# Reshaping a minibinder against AfsQ1

The binder covers a mostly helical surface of AfsQ1, a transcriptional regulatory protein from Chloroflexota. Small nonpolar side chains lie along this surface among methionines, aromatic rings and polar groups.

Target sequence: MILAKRRIFVIEDDMPARAVMQAFLEQAGATVGFDRWGRDTTERLRTFAPVDVLLLDLMLPNGVTGFEIFAEIRAAPEFSNLPIIAVSAMDRDLALPLTRSQGFAGFIPKPIQMRSFARQVAKILSGGQVWGDYD

Starting 90-residue binder: PSREEKERELRELLGAGMDLESAVELAMFITELLSPDDPDRYENAEMVYNLGGVRALERIMEEYPGLPDVAELAEDLKDRVREYYAKFLQ

This is the structural model for those sequences.
């Protein structure tokens, strides 16, 4: 399994999106933790740890953005090297410069492509580049 | 898509079996059919109900108890099919 023994944390409030992520990441061998609200994220990551990657929606409810959560997590020294992947419906042309400049590890657009999603995450974990490519 | 195109796709997905990929594809298609933004959502719910979609969603819940988010989606869709079908019958 391409994600065997990987521990993946996901911040996503949309139930269908969480179901798709759970299904395909866990089918690929990952252990997945979920958070819907983006509150106390650093403490939730500590409870889930060890964490190999965080999948983060840029558009969360109640005015919370993924960029704010990114900054919060990076303020914790133990997560300074944690890869953080944006998984979002945000327009690609808007999202790419913002996510690249802030140091996200990649960008995967919604809706998630079921056949490629786990491979995209595995590619980023091995040091590859995924930035909303449709190829 | 036309009602005929929706029905054909739904029958194909219902016939694909209960492996995880097929189950998720079915659930996601039903999610689209029941979208609050679809003006035909009540007619779509009638289609899902009549073609055995409620039983298929129950099977997803039975087959994947270890995937709580998948099971939660299937339960939500089942409840929404019933709710929308009731409104269709009005």
């Amino acid at each position: 399994m391409i994600l065997a023994k990987r521990r993946i944390f996901v911040i996503e409030d949309d139930m269908p999106a969480r179901a798709v992520m759970q299904a395909f990441l866990e089918q690929a061998g990952a252990t997945v933790g979920f958070d819907r609200w983006g509150r106390d994220t650093t403490e939730r990551l500590r409870t889930f740890a060890p964490v190999d990657v965080l999948l983060l929606d840029l558009m969360l409810p109640n005015g919370v953005t993924g960029f704010e959560i990114f900054a919060e997590i990076r303020a914790a020294p133990e997560f300074s090297n944690l890869p953080i992947i944006a998984v979002s419906a945000m327009d690609r042309d808007l999202a790419l410069p913002l996510t690249r400049s802030q140091g996200f590890a990649g960008f995967i657009p919604k809706p998630i492509q079921m056949r490629s999603f786990a491979r995209q995450v595995a590619k980023i974990l091995s040091g590859g580049q995924v930035w909303g490519d449709y190829d | 898509p036309s009602r005929e195109e929706k029905e054909r796709e739904l029958r194909e997905l219902l016939g694909a079996g209960m492996d995880l990929e097929s189950a998720v594809e079915l659930a996601m298609f039903i999610t689209e059919l029941l979208s609050p933004d679809d003006p035909d959502r009540y007619e779509n719910a009638e289609m899902v109900y009549n073609l055995g979609g409620v039983r298929a969603l129950e099977r997803i819940m039975e087959e994947y108890p270890g995937l709580p988010d998948v099971a939660e989606l299937a339960e939500d869709l089942k409840d929404r099919v019933r709710e929308y079908y009731a409104k269709f019958l009005q």

The site comprises the target's helical stretch from M15 to Q27, strand residue F34 and loop residues M114 and R115. The binder meets it with helix 2, helix 5 and the loop before helix 5. All structures and effects of swaps are inferred by computation, not measured. Each variant is built on the best design so far, and its swaps are kept only if it improves on that design.

## The facing sides of helices 2 and 5

L20Q/V24M changes two helix 2 residues: L20 rests on target A23 and Q27, and V24 on target F24 and M114. Following these swaps, the complex is predicted to be far less stable. No reliable binding pose emerges. A polar glutamine or a longer methionine may disturb the packing, but their effects cannot be separated.

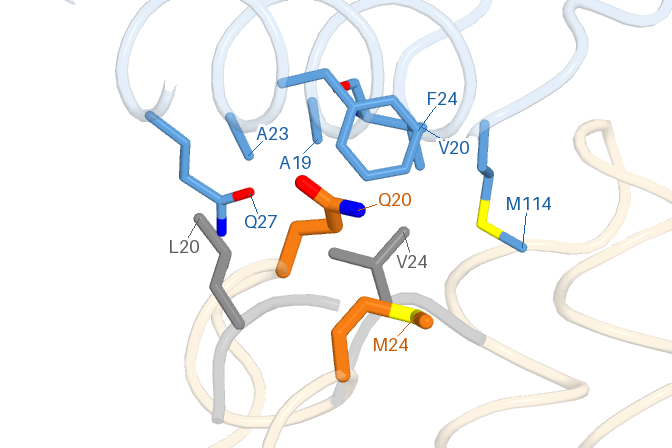
L20Q/V24M near target A23, F24, Q27 and M114, with old side chains gray, new ones orange and target residues blue. Only one of the repeated predictions is pictured each time, with dashes for its possible hydrogen bonds; the discussion ignores those that don't recur across predictions.

L20E/L73K puts charges at binder L20, beside target A23 and Q27, and at helix 5's L73, which covers target M15, P16 and A19. The modelled interface is likely far worse than the starting one. The binder cannot be placed with confidence, plausibly because burying either charge costs it favorable contact with water.

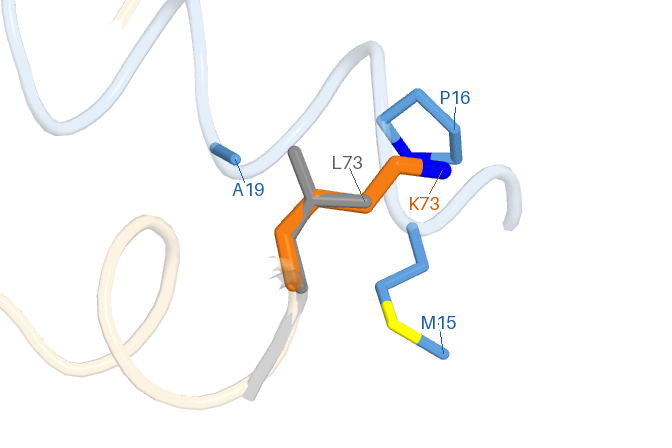
L73K, laid onto the earlier pose, near target M15, P16 and A19.

M28Q replaces a helix 2 methionine lying against target P16, V20 and M114. This variant is expected to associate less readily than the starting design. Its pose is uncertain. Glutamine has similar reach, but its amide probably finds no hydrogen-bond partner among these nonpolar side chains.

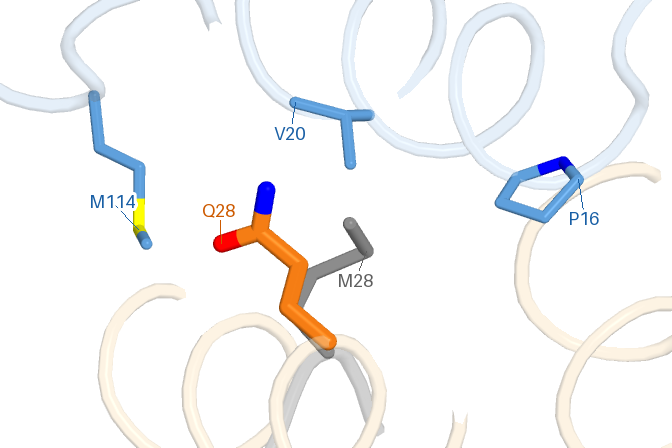
M28Q beside target P16, V20 and M114.

## Around target R18 and M114

D69E lengthens a helix 5 acid that forms a salt bridge with target R18 and hydrogen bonds with target Q22. With this swap, the modelled complex seems far more tightly bound, making it the best design so far. E69 keeps the salt bridge and the backbone hydrogen bond, gives up the other bond to Q22, and reaches target F34. The extra methylene probably adds packing while letting the opposite charges meet comfortably.

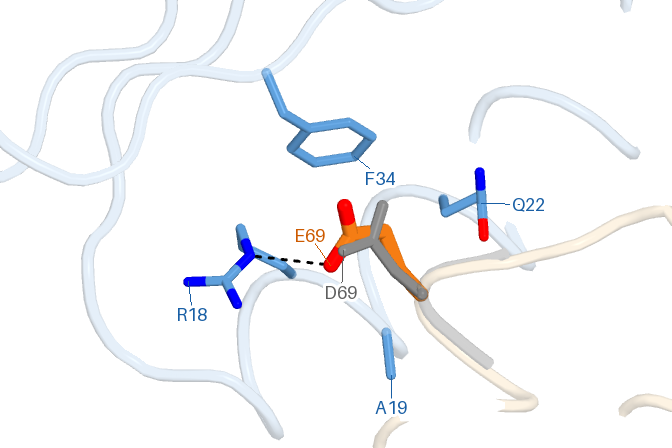
D69E among target R18, A19, Q22 and F34.

E25D, made with E69 now in place, shortens a helix 2 acid that leans on target M114. Predicted affinity roughly holds, and the swap is not kept. D25 only grazes M114, while binder L67 gains contact with target E26. Close packing at position 25 appears to matter little.

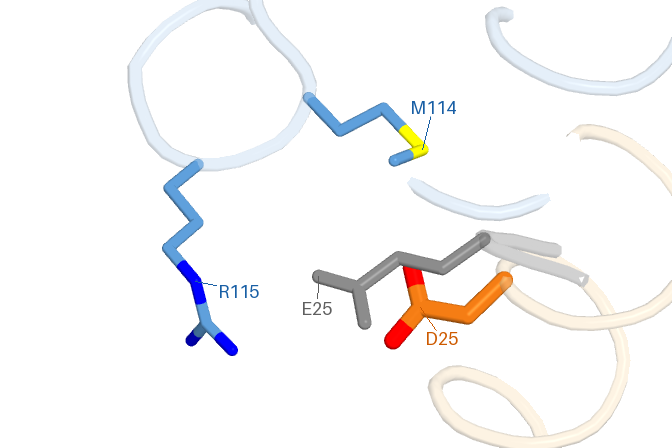
E25D beside target M114 and R115.

## Along the target helix

V70A/E72W alters helix 5, where V70 touches target A19 and makes a backbone hydrogen bond to target Q22, and E72 now pairs with target R36. The computed complex is much less stable. Both new residues make only glancing contact, the hydrogen bond and salt bridge disappear, and binder M28 leaves target M114. Lost bulk, lost charge or both could be responsible.

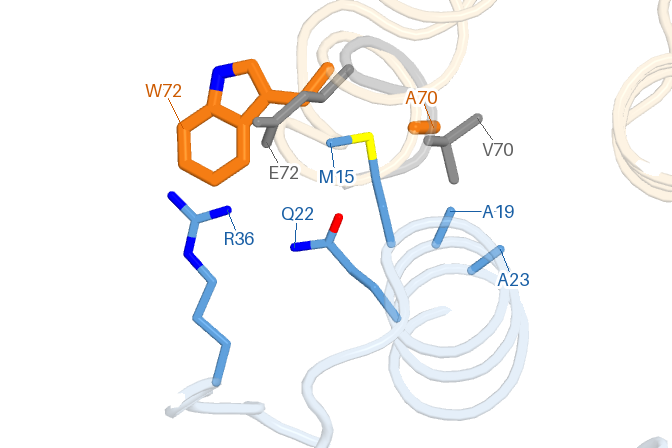
V70A/E72W near target M15, A19, Q22 and R36.

L20D puts a short acid in place of the binder leucine against target A23 and Q27. The predicted interface is likely far poorer than that of the best design so far. No dependable pose is found. This single swap suggests that position 20 needs nonpolar bulk, which aspartate cannot supply.

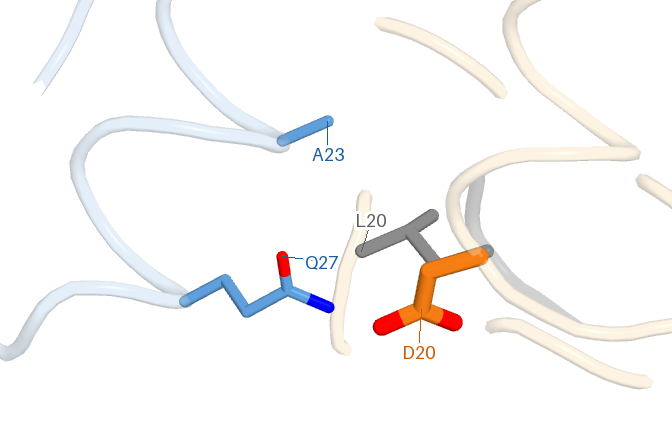
L20D, superimposed on the earlier pose, beside target A23 and Q27.

M28V/V70I shortens binder M28, which spans target P16, V20 and M114, and enlarges binder V70, next to target A19 and Q22. The variant is predicted to associate much less readily. V28 reaches only M114, and I70 keeps A19 but loses the backbone bond to Q22. Either loss may matter, and new contacts from binder L67 and E69 to target E26 and A19 do not compensate.

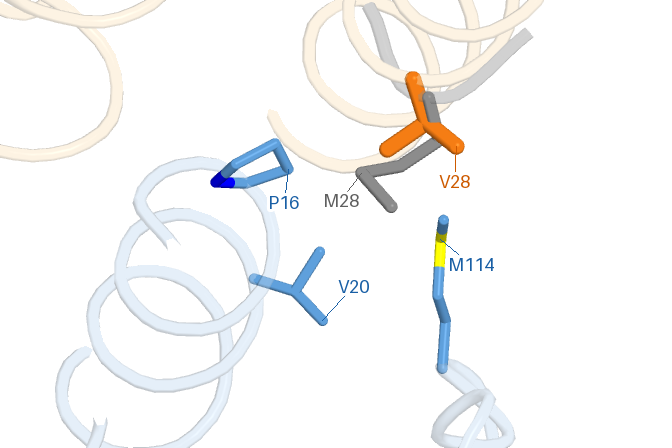
M28V with target P16, V20 and M114.

E21D/L73E trims helix 2's E21, which touches target F24 and pairs with target R115, and replaces binder L73 over target M15, P16 and A19. The modelled complex seems far more loosely bound. Its arrangement is unresolved. A charge on that nonpolar patch is a plausible cause, as with L73K, though neither swap is tested alone.

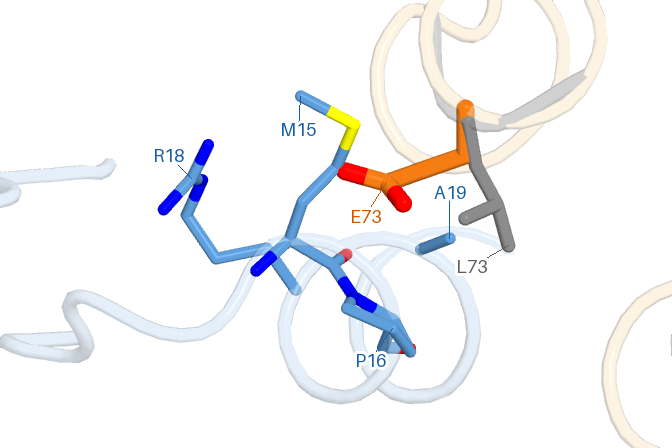
L73E, laid onto the earlier pose, near target M15, P16, R18 and A19.

## Around target Q22 and F24

L67F/E69H changes binder loop residue L67, against target Q22, and binder E69, which meets target R18, Q22 and F34. When these swaps enter the binder, predicted affinity falls. F67 adds target A23, and H69 keeps its neighbors but lacks the salt bridge. Binder V70 loses its bond to Q22, and binder E72 its pairing with target R36. Extra packing apparently cannot replace these polar links.

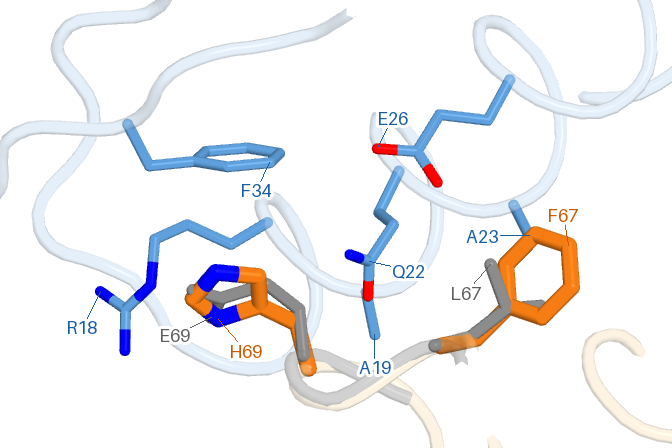
L67F/E69H among target R18, Q22, A23 and F34.

V24I/E69W enlarges binder V24, against target F24 and M114, and replaces the glutamate paired with target R18. The complex is predicted to become far less stable. There is no trustworthy pose to inspect. Tryptophan cannot form the salt bridge, and either larger side chain might crowd the interface.

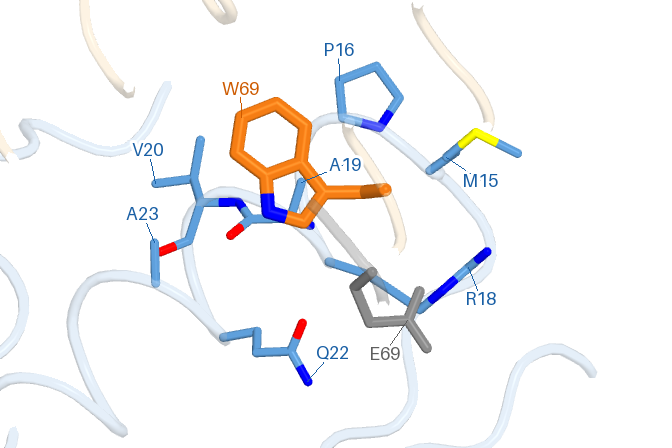
E69W, superimposed on the earlier pose, near target R18, A19 and Q22.

E21L/L67V removes the binder acid beside target F24 and R115 and shortens the loop leucine against target Q22. The computed interface is likely much worse. L21 still touches F24 but has no salt bridge, and V67 still touches Q22. Binder V24 loses target F24, and binder V70 its backbone bond, suggesting a shift that involves both helices.

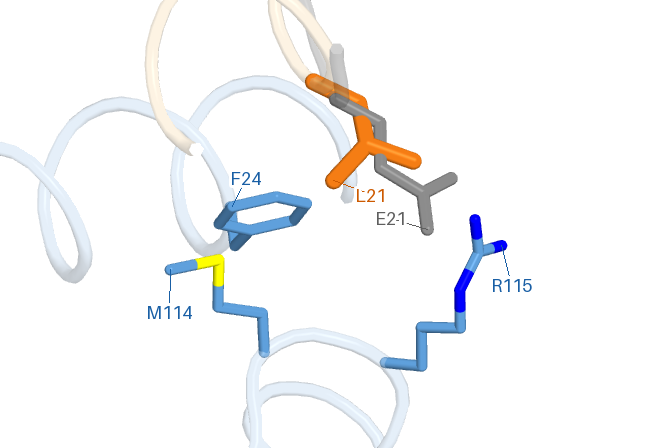
E21L beside target F24, M114 and R115.

## From target P16 to Q27

P68S/L73W changes helix 5 at P68, which only brushes target Q22, and L73, over target M15, P16 and A19. This variant is expected to associate more readily and becomes the best design so far, with both swaps joining D69E.

S68 makes a backbone hydrogen bond to Q22, and W73 covers target P16, A19 and V20. Binder L67 and E69 gain target E26 and A19 respectively, while binder M28 and T31 leave P16. Replacing proline frees a backbone amide, and tryptophan offers a broad nonpolar face; either or both could explain the gain.

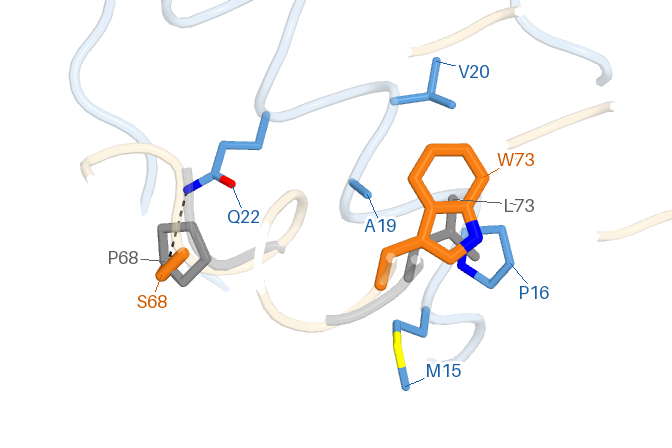
P68S/L73W with target M15, P16, A19, V20 and Q22.

L20R puts a long, positive side chain at the binder position facing target A23 and Q27. With it, the modelled complex seems more loosely bound than the best design so far. R20 keeps both neighbors, adds target F24 and hydrogen-bonds to the backbone of A23, so the contacts do not explain the decline. Partly burying its charge may be the cost.

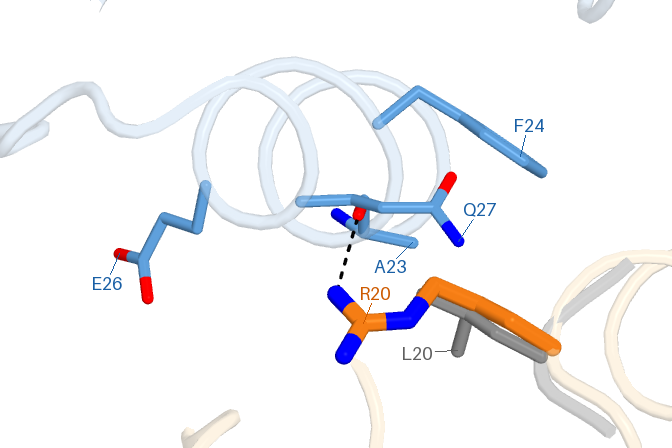
L20R near target A23, F24, E26 and Q27.

V70N replaces the binder valine that now sits on target A19 and A23 and has a backbone bond to target Q22. Predicted affinity falls sharply. The binder has no convincing placement. Asparagine is close to valine in size, so its polarity against the alanines is a likely problem.

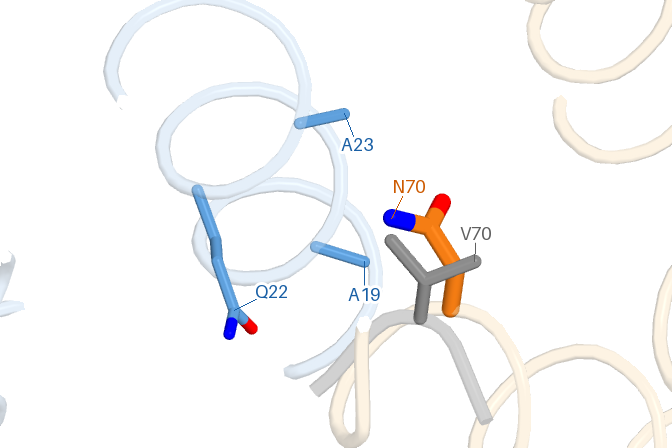
V70N beside target A19, Q22 and A23.

## Where the loop meets helix 5

E69R reverses the charge of the binder residue that pairs with target R18 and touches target A19, Q22 and F34. Following this swap, the computed complex is far less stable. R69 loses R18 but retains the rest, while binder L67 moves from target E26 to A23. Repulsion between the arginines is the probable reason, consistent with the declines when histidine or tryptophan occupies this position.

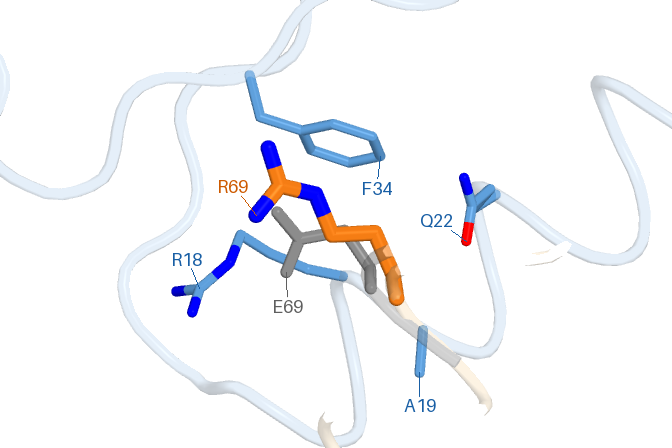
E69R among target R18, A19, Q22 and F34.

L67V, on its own, shortens the loop residue lying against target Q22 and E26. The predicted interface is likely far worse than that of the best design so far. V67 keeps only Q22, and binder S68 and V70 both lose their backbone bonds to it. Valine branches close to the backbone, which may distort the entry into helix 5.

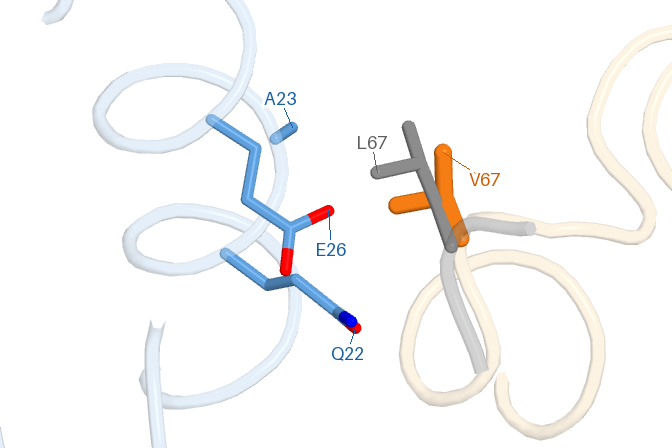
L67V near target Q22, A23 and E26.

E21Q/L67V combines that loop swap, beside target Q22 and E26, with neutralizing binder E21, which rests on target F24. The variant is predicted to associate far less readily. Q21 keeps F24, but V67 loses E26 and binder V70 its backbone bond. Binder L20 and V24 also leave target Q27 and M114. Since L67V alone causes a large decline, the effect of E21Q remains unclear.

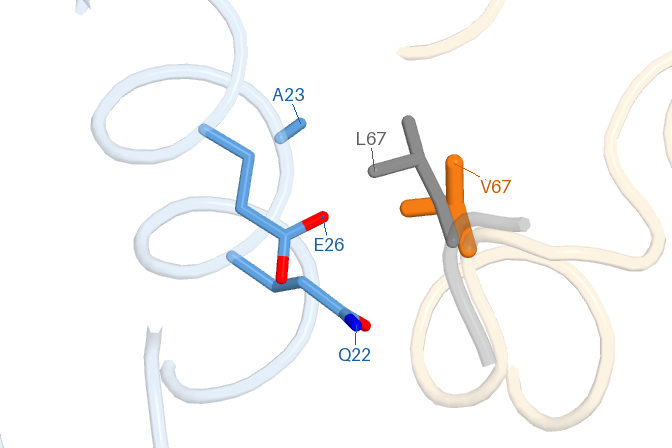
The L67V swap of E21Q/L67V, with target Q22, A23 and E26.

## What this surface asks of a binder

The best design overall carries P68S/D69E/L73W. Its interface is confidently modelled, and it is predicted to bind far better than the starting design.

Final sequence: PSREEKERELRELLGAGMDLESAVELAMFITELLSPDDPDRYENAEMVYNLGGVRALERIMEEYPGLSEVAEWAEDLKDRVREYYAKFLQ

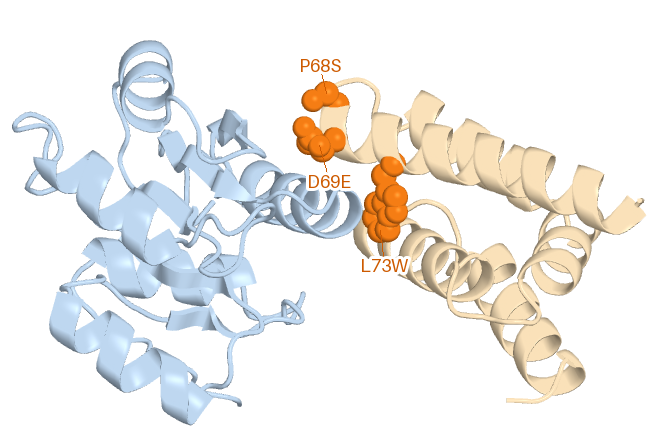
The final complex, with the target pale blue, the binder pale orange and the P68S, D69E and L73W side chains as orange spheres.

The predictions favor an interface anchored by helix 5 and its preceding loop. The clearest preference is glutamate at binder position 69, pairing with target R18 while reaching target F34. Leucine at 67 and valine at 70 appear to support the backbone hydrogen bonds to target Q22. Serine at 68 and tryptophan at 73 are favored as a pair, bonding to Q22 and covering target P16, A19 and V20.

On helix 2, the predictions favor leucine at 20 and, at least in the starting design, methionine over glutamine at 28. Position 25 tolerates a shorter acid. Binder E21 and V24, like E72 on helix 5, change only alongside other residues, so keeping them is a cautious default.

The changes to avoid are a charge at 20 and probably 73, a polar amide at 70, valine at 67, and loss of the acid at 69.